Researcher: The target is a cystatin-like protein from caecilians (Gymnophiona): MFSVWKISLLFMASLALTAATIPGKKDRRPLGGWTDVNVTENDSGLQKALEVAIREHNKASNDQFINVVTNVIRARRQIVAGMKYSLNVQIAKTDCRKSDSTPENCTESELSRLSQHKRCRFVVYLVPWLKKEELKQNNCD

The starting binder is a nanobody: QVQLVESGGGLVQAGGSLRLSCAASGFTISNSLAYWYRQAPGKEREWVAAIDDTGGYTEYADSVKGRFTISRDNAKNTVYLQMNSLKPEDTAVYYCYVFGNNNYWGQGTQVTVSA

Co-folded model of the target and the binder:
Amino acid sequence: MFSVWKISLLFMASLALTAATIPGKKDRRPLGGWTDVNVTENDSGLQKALEVAIREHNKASNDQFINVVTNVIRARRQIVAGMKYSLNVQIAKTDCRKSDSTPENCTESELSRLSQHKRCRFVVYLVPWLKKEELKQNNCD
Amino acid sequence: QVQLVESGGGLVQAGGSLRLSCAASGFTISNSLAYWYRQAPGKEREWVAAIDDTGGYTEYADSVKGRFTISRDNAKNTVYLQMNSLKPEDTAVYYCYVFGNNNYWGQGTQVTVSA
Repeated sequence: MFSVWKISLLFMASLALTAATIPGKKDRRPLGGWTDVNVTENDSGLQKALEVAIREHNKASNDQFINVVTNVIRARRQIVAGMKYSLNVQIAKTDCRKSDSTPENCTESELSRLSQHKRCRFVVYLVPWLKKEELKQNNCD
Repeated sequence: QVQLVESGGGLVQAGGSLRLSCAASGFTISNSLAYWYRQAPGKEREWVAAIDDTGGYTEYADSVKGRFTISRDNAKNTVYLQMNSLKPEDTAVYYCYVFGNNNYWGQGTQVTVSA
């Protein structure tokens, strides 16, 4: 009698082992679901996030000159209903004044190359299919 | 002739299961984020699930967590949605969406869950 129940339990344990070997996987994100983005590859989401971040930073800053991103130190992405990008960057002041109403080529100024770089942390929220783009965090040293 | 085509929809009883497929042709999805959305009659399109380009990270709307599983097979150029424990409230047209170098919506597949 016990051996019959052991055989039944072994079959149930086999099924449980089979279920256990189909790992539902644990979400193993170390920093609240942020994953690293390869900054050396052309990622269209990263490029859009950088564009949004520097545009909104320039709108909000008191600097009379346009700043540009000169280095992407680190980028991370979080998938939500759309996506969030967390960006650690270096920015530098250009020779271009914000007061100009037409597009023109902006270049890093000589002063910026000497020591005027700033480090900034941006968080950008993108939902491309809703045409939503938002700078959530804009912190510079 | 770029397209995303969903399949696997249909009529199913409550408590049942369906597996949706979203097959890409004319481009590769291996560099793309992928999403499932759904739209019930008279309602706005709502997000259901998302998966990153490698398949290593997934996220779900609260209403489907624990019942639905998004997955992908980049070698087959296909994204999947396994739907278990279906409810009448899951009745909708299901759309896949990919985001990356190219951005595409699928045409949609109908899922109907009868009581």

Numbering is sequential along each chain. Where does the nanobody sit?

Modeller: Mainly along target Arg77 to Met83, around Trp129 on a nearby loop, and against helical Ser44 and Gly45. The structures are modelled, so every binding effect is a prediction rather than a measurement. Each variant is compared with the template, the best design so far.

Researcher: The binder's CDR2 residue Tyr57 rests on target Ile79. Is Y57I likely to gain or lose affinity?

Modeller: Likely to gain, and it becomes the template. Ile57 meets target Pro30, whose nonpolar ring may suit a compact aliphatic neighbour.

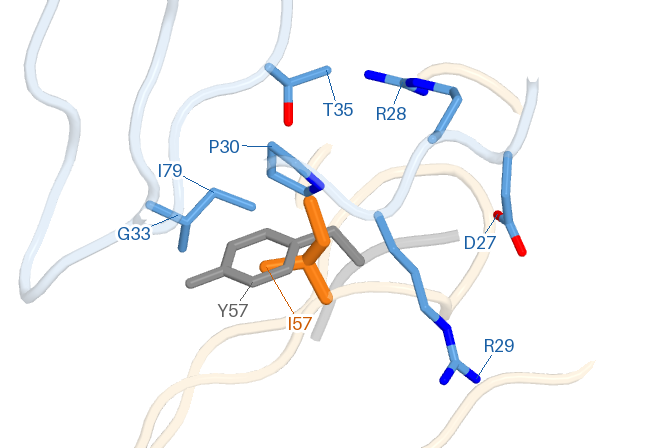
Y57I near target Pro30 and Ile79, with the old side chain gray, the new one orange and target residues blue. The close-ups each come from a single predicted structure, whose polar contacts are dashed; only those that persist from model to model count as bonds in the text.

Researcher: In CDR1, Ala34 has no steady contact, while Tyr35 lies against target Gly82 and Trp129 and hydrogen-bonds to Gly82's backbone. Glu59 in CDR2 grazes Ile79, and Phe99 in CDR3 covers Gly45, Met83, Pro128 and Trp129. What comes of A34V+Y35F+E59N+F99Y?

Modeller: A predicted improvement, and all four carry forward. Phe35 loses the hydrogen bond, but both rings keep their packing, and Val34 stays off the target. Asn59 and framework Trp47 gain hydrogen bonds to the backbones of target Ile79 and Val80, respectively. Those may explain the gain, though no replacement is isolated.

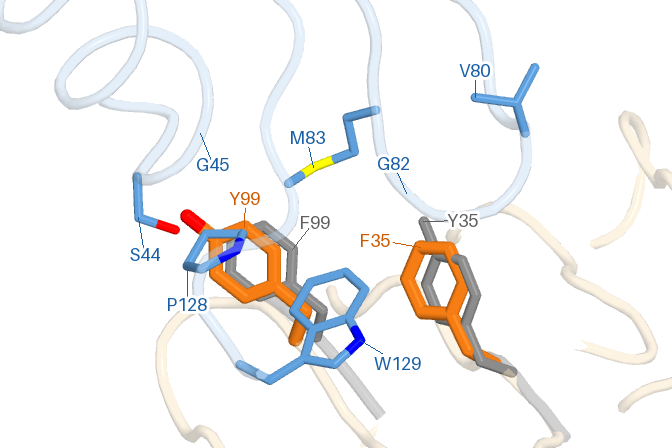
F99Y and Y35F near target Gly82, Met83, Pro128 and Trp129.

Researcher: Binder Leu33 lies across target Arg77, Ile79 and Met83, and Thr54 meets Arg28. Asp52 brushes Ile79, and Gly100 brushes Ser44. Which binds more tightly, L33R+D52I+T54P+G100Y or the template?

Modeller: The template, by a wide predicted margin. The variant has no reliable pose. Arg33 would put positive charge beside target Arg77, one of several possible causes.

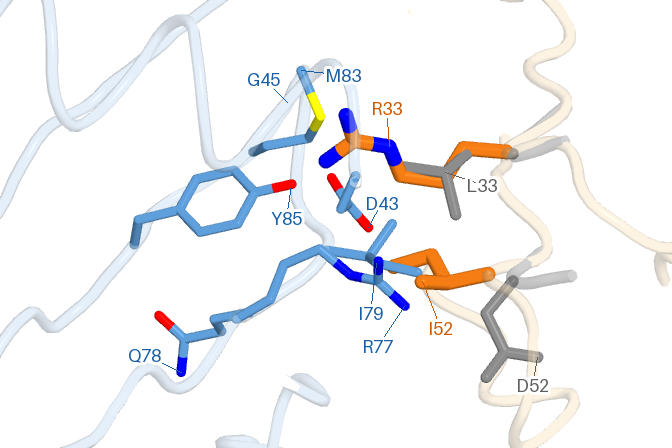
L33R and D52I laid onto the template's pose, near target Arg77, Ile79 and Met83.

Researcher: L33F+F35L+D52V+G100P changes three of those positions, plus the ring against target Gly82 and Trp129. Does affinity rise or fall?

Modeller: It is expected to fall sharply, with no dependable placement. Leu35 lacks a flat face and Pro100 constrains CDR3, but the four effects cannot be separated.

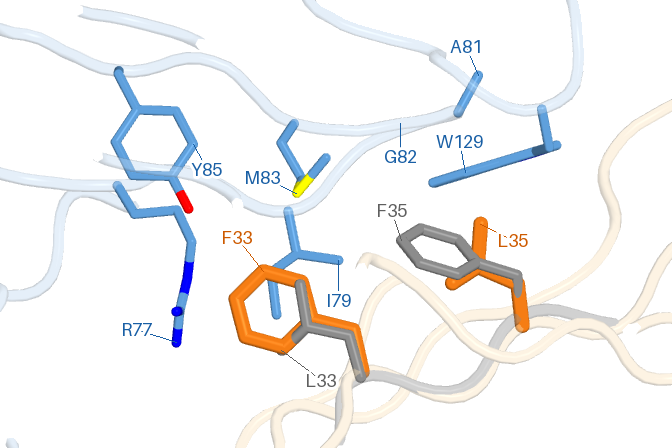
L33F and F35L laid onto the template's pose, near target Ile79, Gly82 and Trp129.

Researcher: Binder Phe35, Tyr97 and Tyr99 all contact target Trp129, and Asn59 bonds to Ile79's backbone. What is the outcome of F35L+N59Q+Y97R+Y99A?

Modeller: A large predicted reduction, with the pose unresolved. Removing three rings together plausibly strips Trp129 of much of its cover.

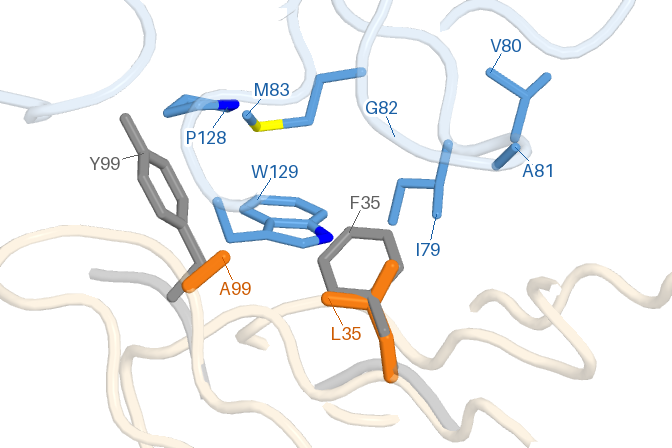
Y99A and F35L laid onto the template's pose, near target Met83, Pro128 and Trp129.

Researcher: Binder Asp52 only skims target Ile79. How does D52N alone compare with the template?

Modeller: The template is predicted to bind far better, and the variant finds no convincing pose. So slight a contact does not explain that. Asparagine keeps the size but drops the charge, which may matter near target Arg77 or for the shape of CDR2.

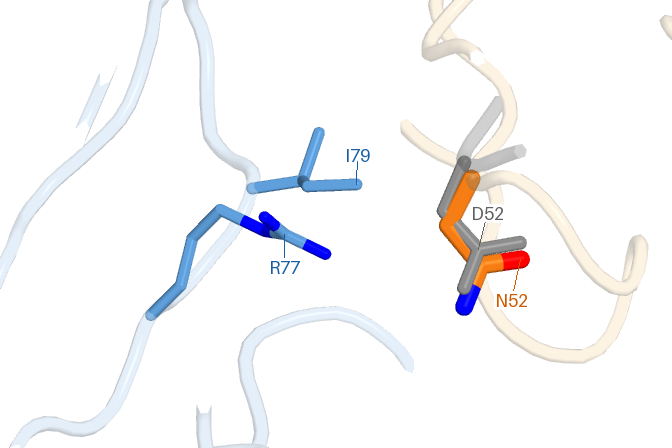
D52N near target Arg77 and Ile79.

Researcher: F35Y+D52L+Y97K+G100N alters two binder rings on target Trp129 and the light contacts with Ile79 and Ser44. Is a gain or a loss likely?

Modeller: A heavy loss is likely, and the placement is uncertain. Asp52's charge is gone again, which might suffice, and Lys97 brings charge to a largely nonpolar patch.

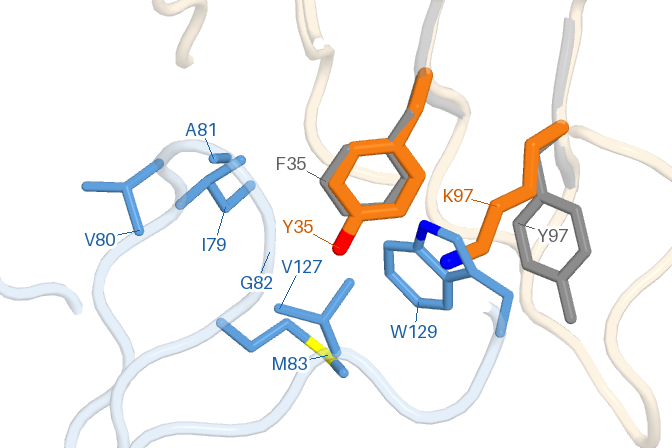
F35Y and Y97K laid onto the template's pose, near target Gly82 and Trp129.

Researcher: Besides Leu33 on target Arg77, Ile79 and Met83, the binder has Asp53 just reaching Arg77, Gly100 just reaching Ser44, and Asn101 without a steady partner. What does L33Q+D53Q+G100S+N101T do?

Modeller: It greatly reduces predicted binding and leaves no trustworthy pose. Making position 33 polar and removing an acid near Arg77 could both contribute.

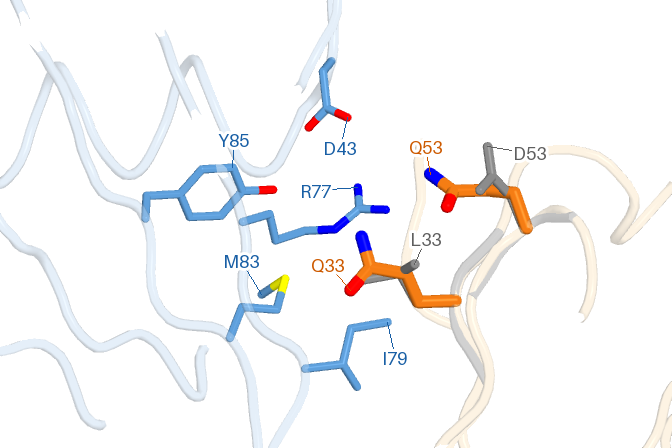
L33Q and D53Q laid onto the template's pose, near target Arg77, Ile79 and Met83.

Researcher: Binder Phe35 sits on target Gly82 and Trp129, Asn59 bonds to Ile79, and Gly56 and Asn103 make no lasting contact. Which is tighter, F35Y+G56S+N59E+N103E or the template?

Modeller: The template is predicted to be much tighter. Tyr35 regains its bond to Gly82, Ser56 grazes Arg28, and Glu103 stays clear. Glu59 still touches Ile79, but the backbone hydrogen bonds from positions 59 and 47 disappear. That suggests they matter, and glutamate's carboxylate cannot donate one as asparagine's amide can.

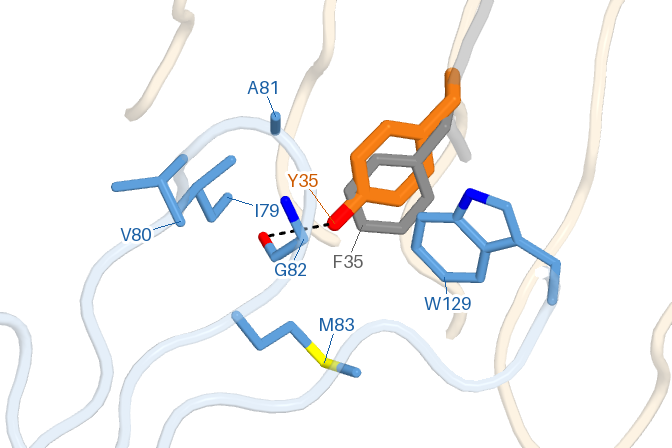
F35Y near target Gly82 and Trp129.

Researcher: Ala50 in CDR2 sits against target Ile79. Would A50I gain or lose affinity?

Modeller: It would probably lose a great deal, and no firm pose emerges. There may be room for little more than a methyl group here.

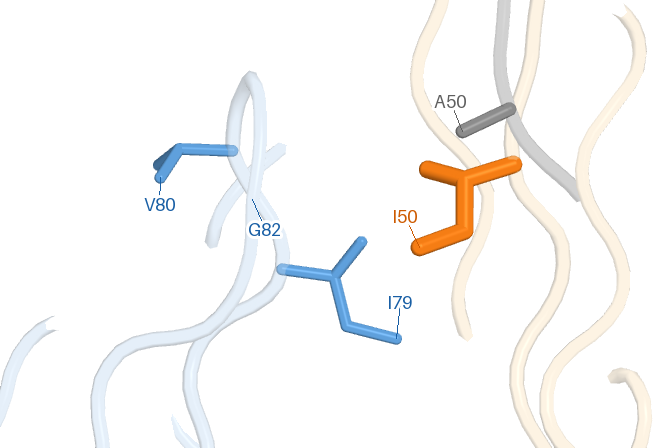
A50I near target Ile79, Val80 and Gly82.

Researcher: What follows from F35D, replacing the binder's ring on target Gly82 and Trp129?

Modeller: A steep drop in predicted binding, without a credible pose. Aspartate would remove the broad packing surface and probably bury an unpaired charge.

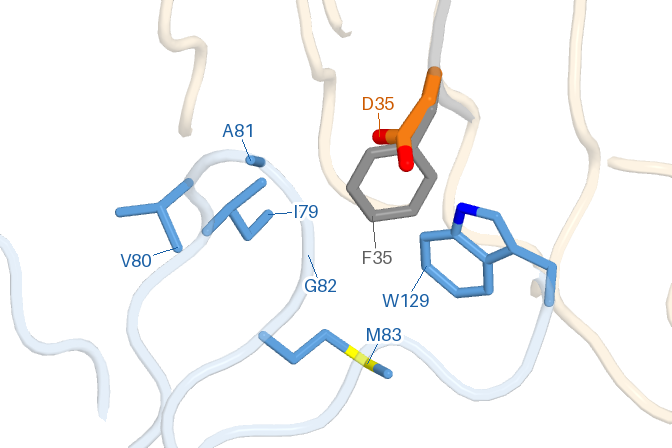
F35D laid onto the template's pose, near target Gly82 and Trp129.

Researcher: Binder Tyr99 spans target Gly45, Met83, Pro128 and Trp129. Does Y99M or the template bind better?

Modeller: The template, by far, in the predictions. The variant cannot be placed with confidence. Methionine is hydrophobic, but its flexible chain may not bridge those residues as a ring does.

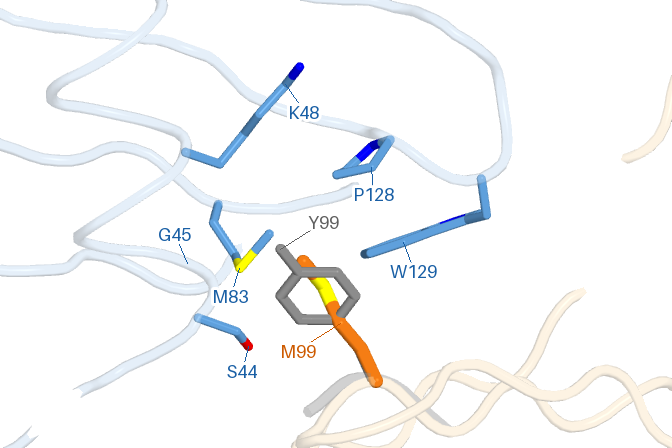
Y99M laid onto the template's pose, near target Gly45, Met83, Pro128 and Trp129.

Researcher: Tyr97 in CDR3 leans on target Trp129. Is Y97I likely to raise or lower affinity?

Modeller: Likely to raise it, so this is the new template. Ile97 keeps the same partner, and the contacts alone do not explain the gain. A smaller branched chain may fit better among the surrounding rings.

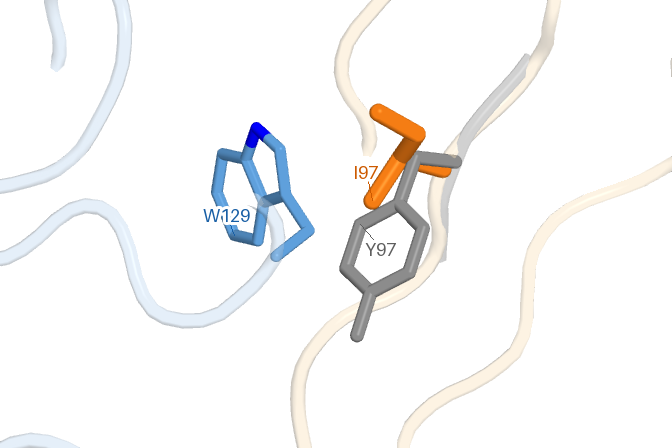
Y97I beside target Trp129.

Researcher: L33I+I97F+Y99W+N101D changes that isoleucine, the leucine on target Arg77, Ile79 and Met83, the tyrosine spanning Gly45 to Trp129, and Asn101, now brushing Ser44. What is the outcome?

Modeller: A large predicted reduction, with a shifted pose. Ile33 loses Ile79, and Asp101 still only brushes Ser44. Phe97 and Trp99 both leave Trp129, the first contacting Pro128, the second Met83, Leu126 and Pro128. Binder Phe35 loses contact with Ala81, and framework Tyr37 and Trp47 lose their bonds to the target backbone. Two enlarged side chains may push the binder out of register.

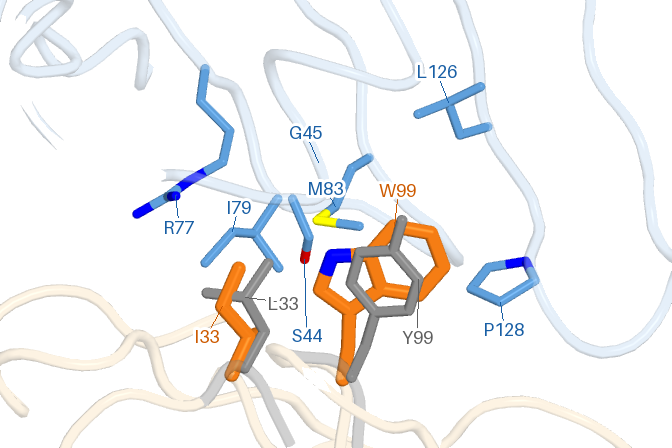
Y99W and L33I near target Arg77, Met83, Leu126 and Pro128.

Researcher: L33Y+I51M+I97V+G100S revisits binder Leu33 and Ile97, along with Ile51, which skims target Ile79, and Gly100, whose backbone now bonds to Ser44. Is it or the template tighter?

Modeller: The template is predicted to be tighter. Yet all four positions keep their contacts, Tyr33 adds a hydrogen bond to target Arg77, and Asp52 forms a salt bridge with it. Phe35 and Asp52 also pack against Ile79. However, Ile57 loses Ile79 and Tyr99 loses Gly45, which perhaps outweighs those additions.

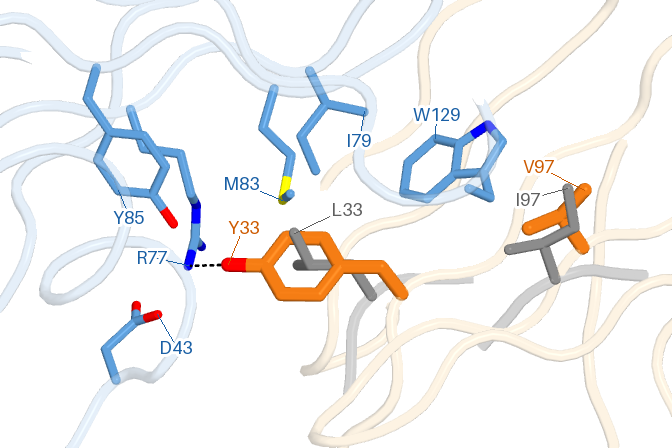
L33Y and I97V near target Arg77, Met83 and Trp129.

Researcher: Thr58 in CDR2 hardly reaches target Ile79. Does T58K gain or lose affinity?

Modeller: Likely neither. Predicted affinity stays about the same, and the template is kept. Lys58 has no steady contact and probably faces solvent.

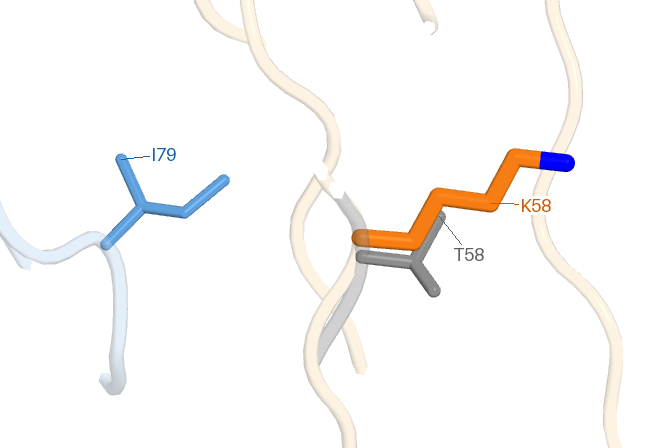
T58K near target Ile79.

Researcher: Which design is best overall?

Modeller: The one carrying A34V+Y35F+Y57I+E59N+Y97I+F99Y: QVQLVESGGGLVQAGGSLRLSCAASGFTISNSLVFWYRQAPGKEREWVAAIDDTGGITNYADSVKGRFTISRDNAKNTVYLQMNSLKPEDTAVYYCIVYGNNNYWGQGTQVTVSA

It is predicted to bind far better than the start, though confidence in its interface is only moderate.

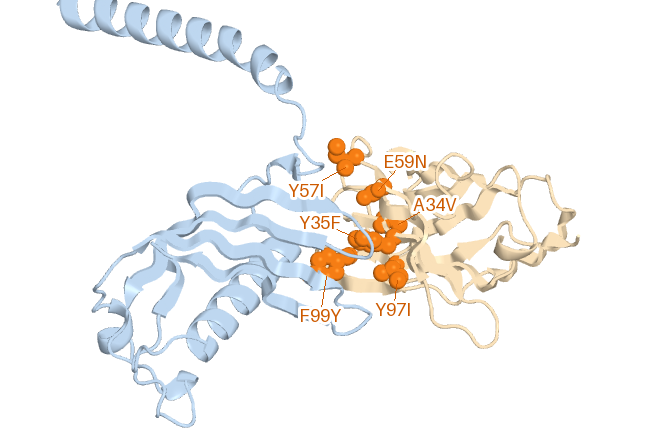
The final complex, with the target pale blue, the binder pale orange and side chains that differ from the start as orange spheres.

Researcher: What does this target want from a binder?

Modeller: The predictions favor a close-fitting nonpolar surround for target Trp129: rings at binder positions 35 and 99, isoleucine at 97, and framework Tyr37 and Trp105. Around target Ile79 they favor Leu33, a small Ala50, and Ile57, which ends up against Thr35 and Ile79. Binder Asn59, Trp47 and Tyr37 hydrogen-bond to the target backbone from Ile79 to Ala81, and Gly100's backbone holds Ser44. Near target Arg77, keep Asp52 and the salt-bridging Asp53.

The predictions argue against charge at 35, bulk at 50, neutralizing 52 and a flexible chain at 99. Enlarging 97 and 99 together also looks risky, though that evidence comes from a variant with other replacements.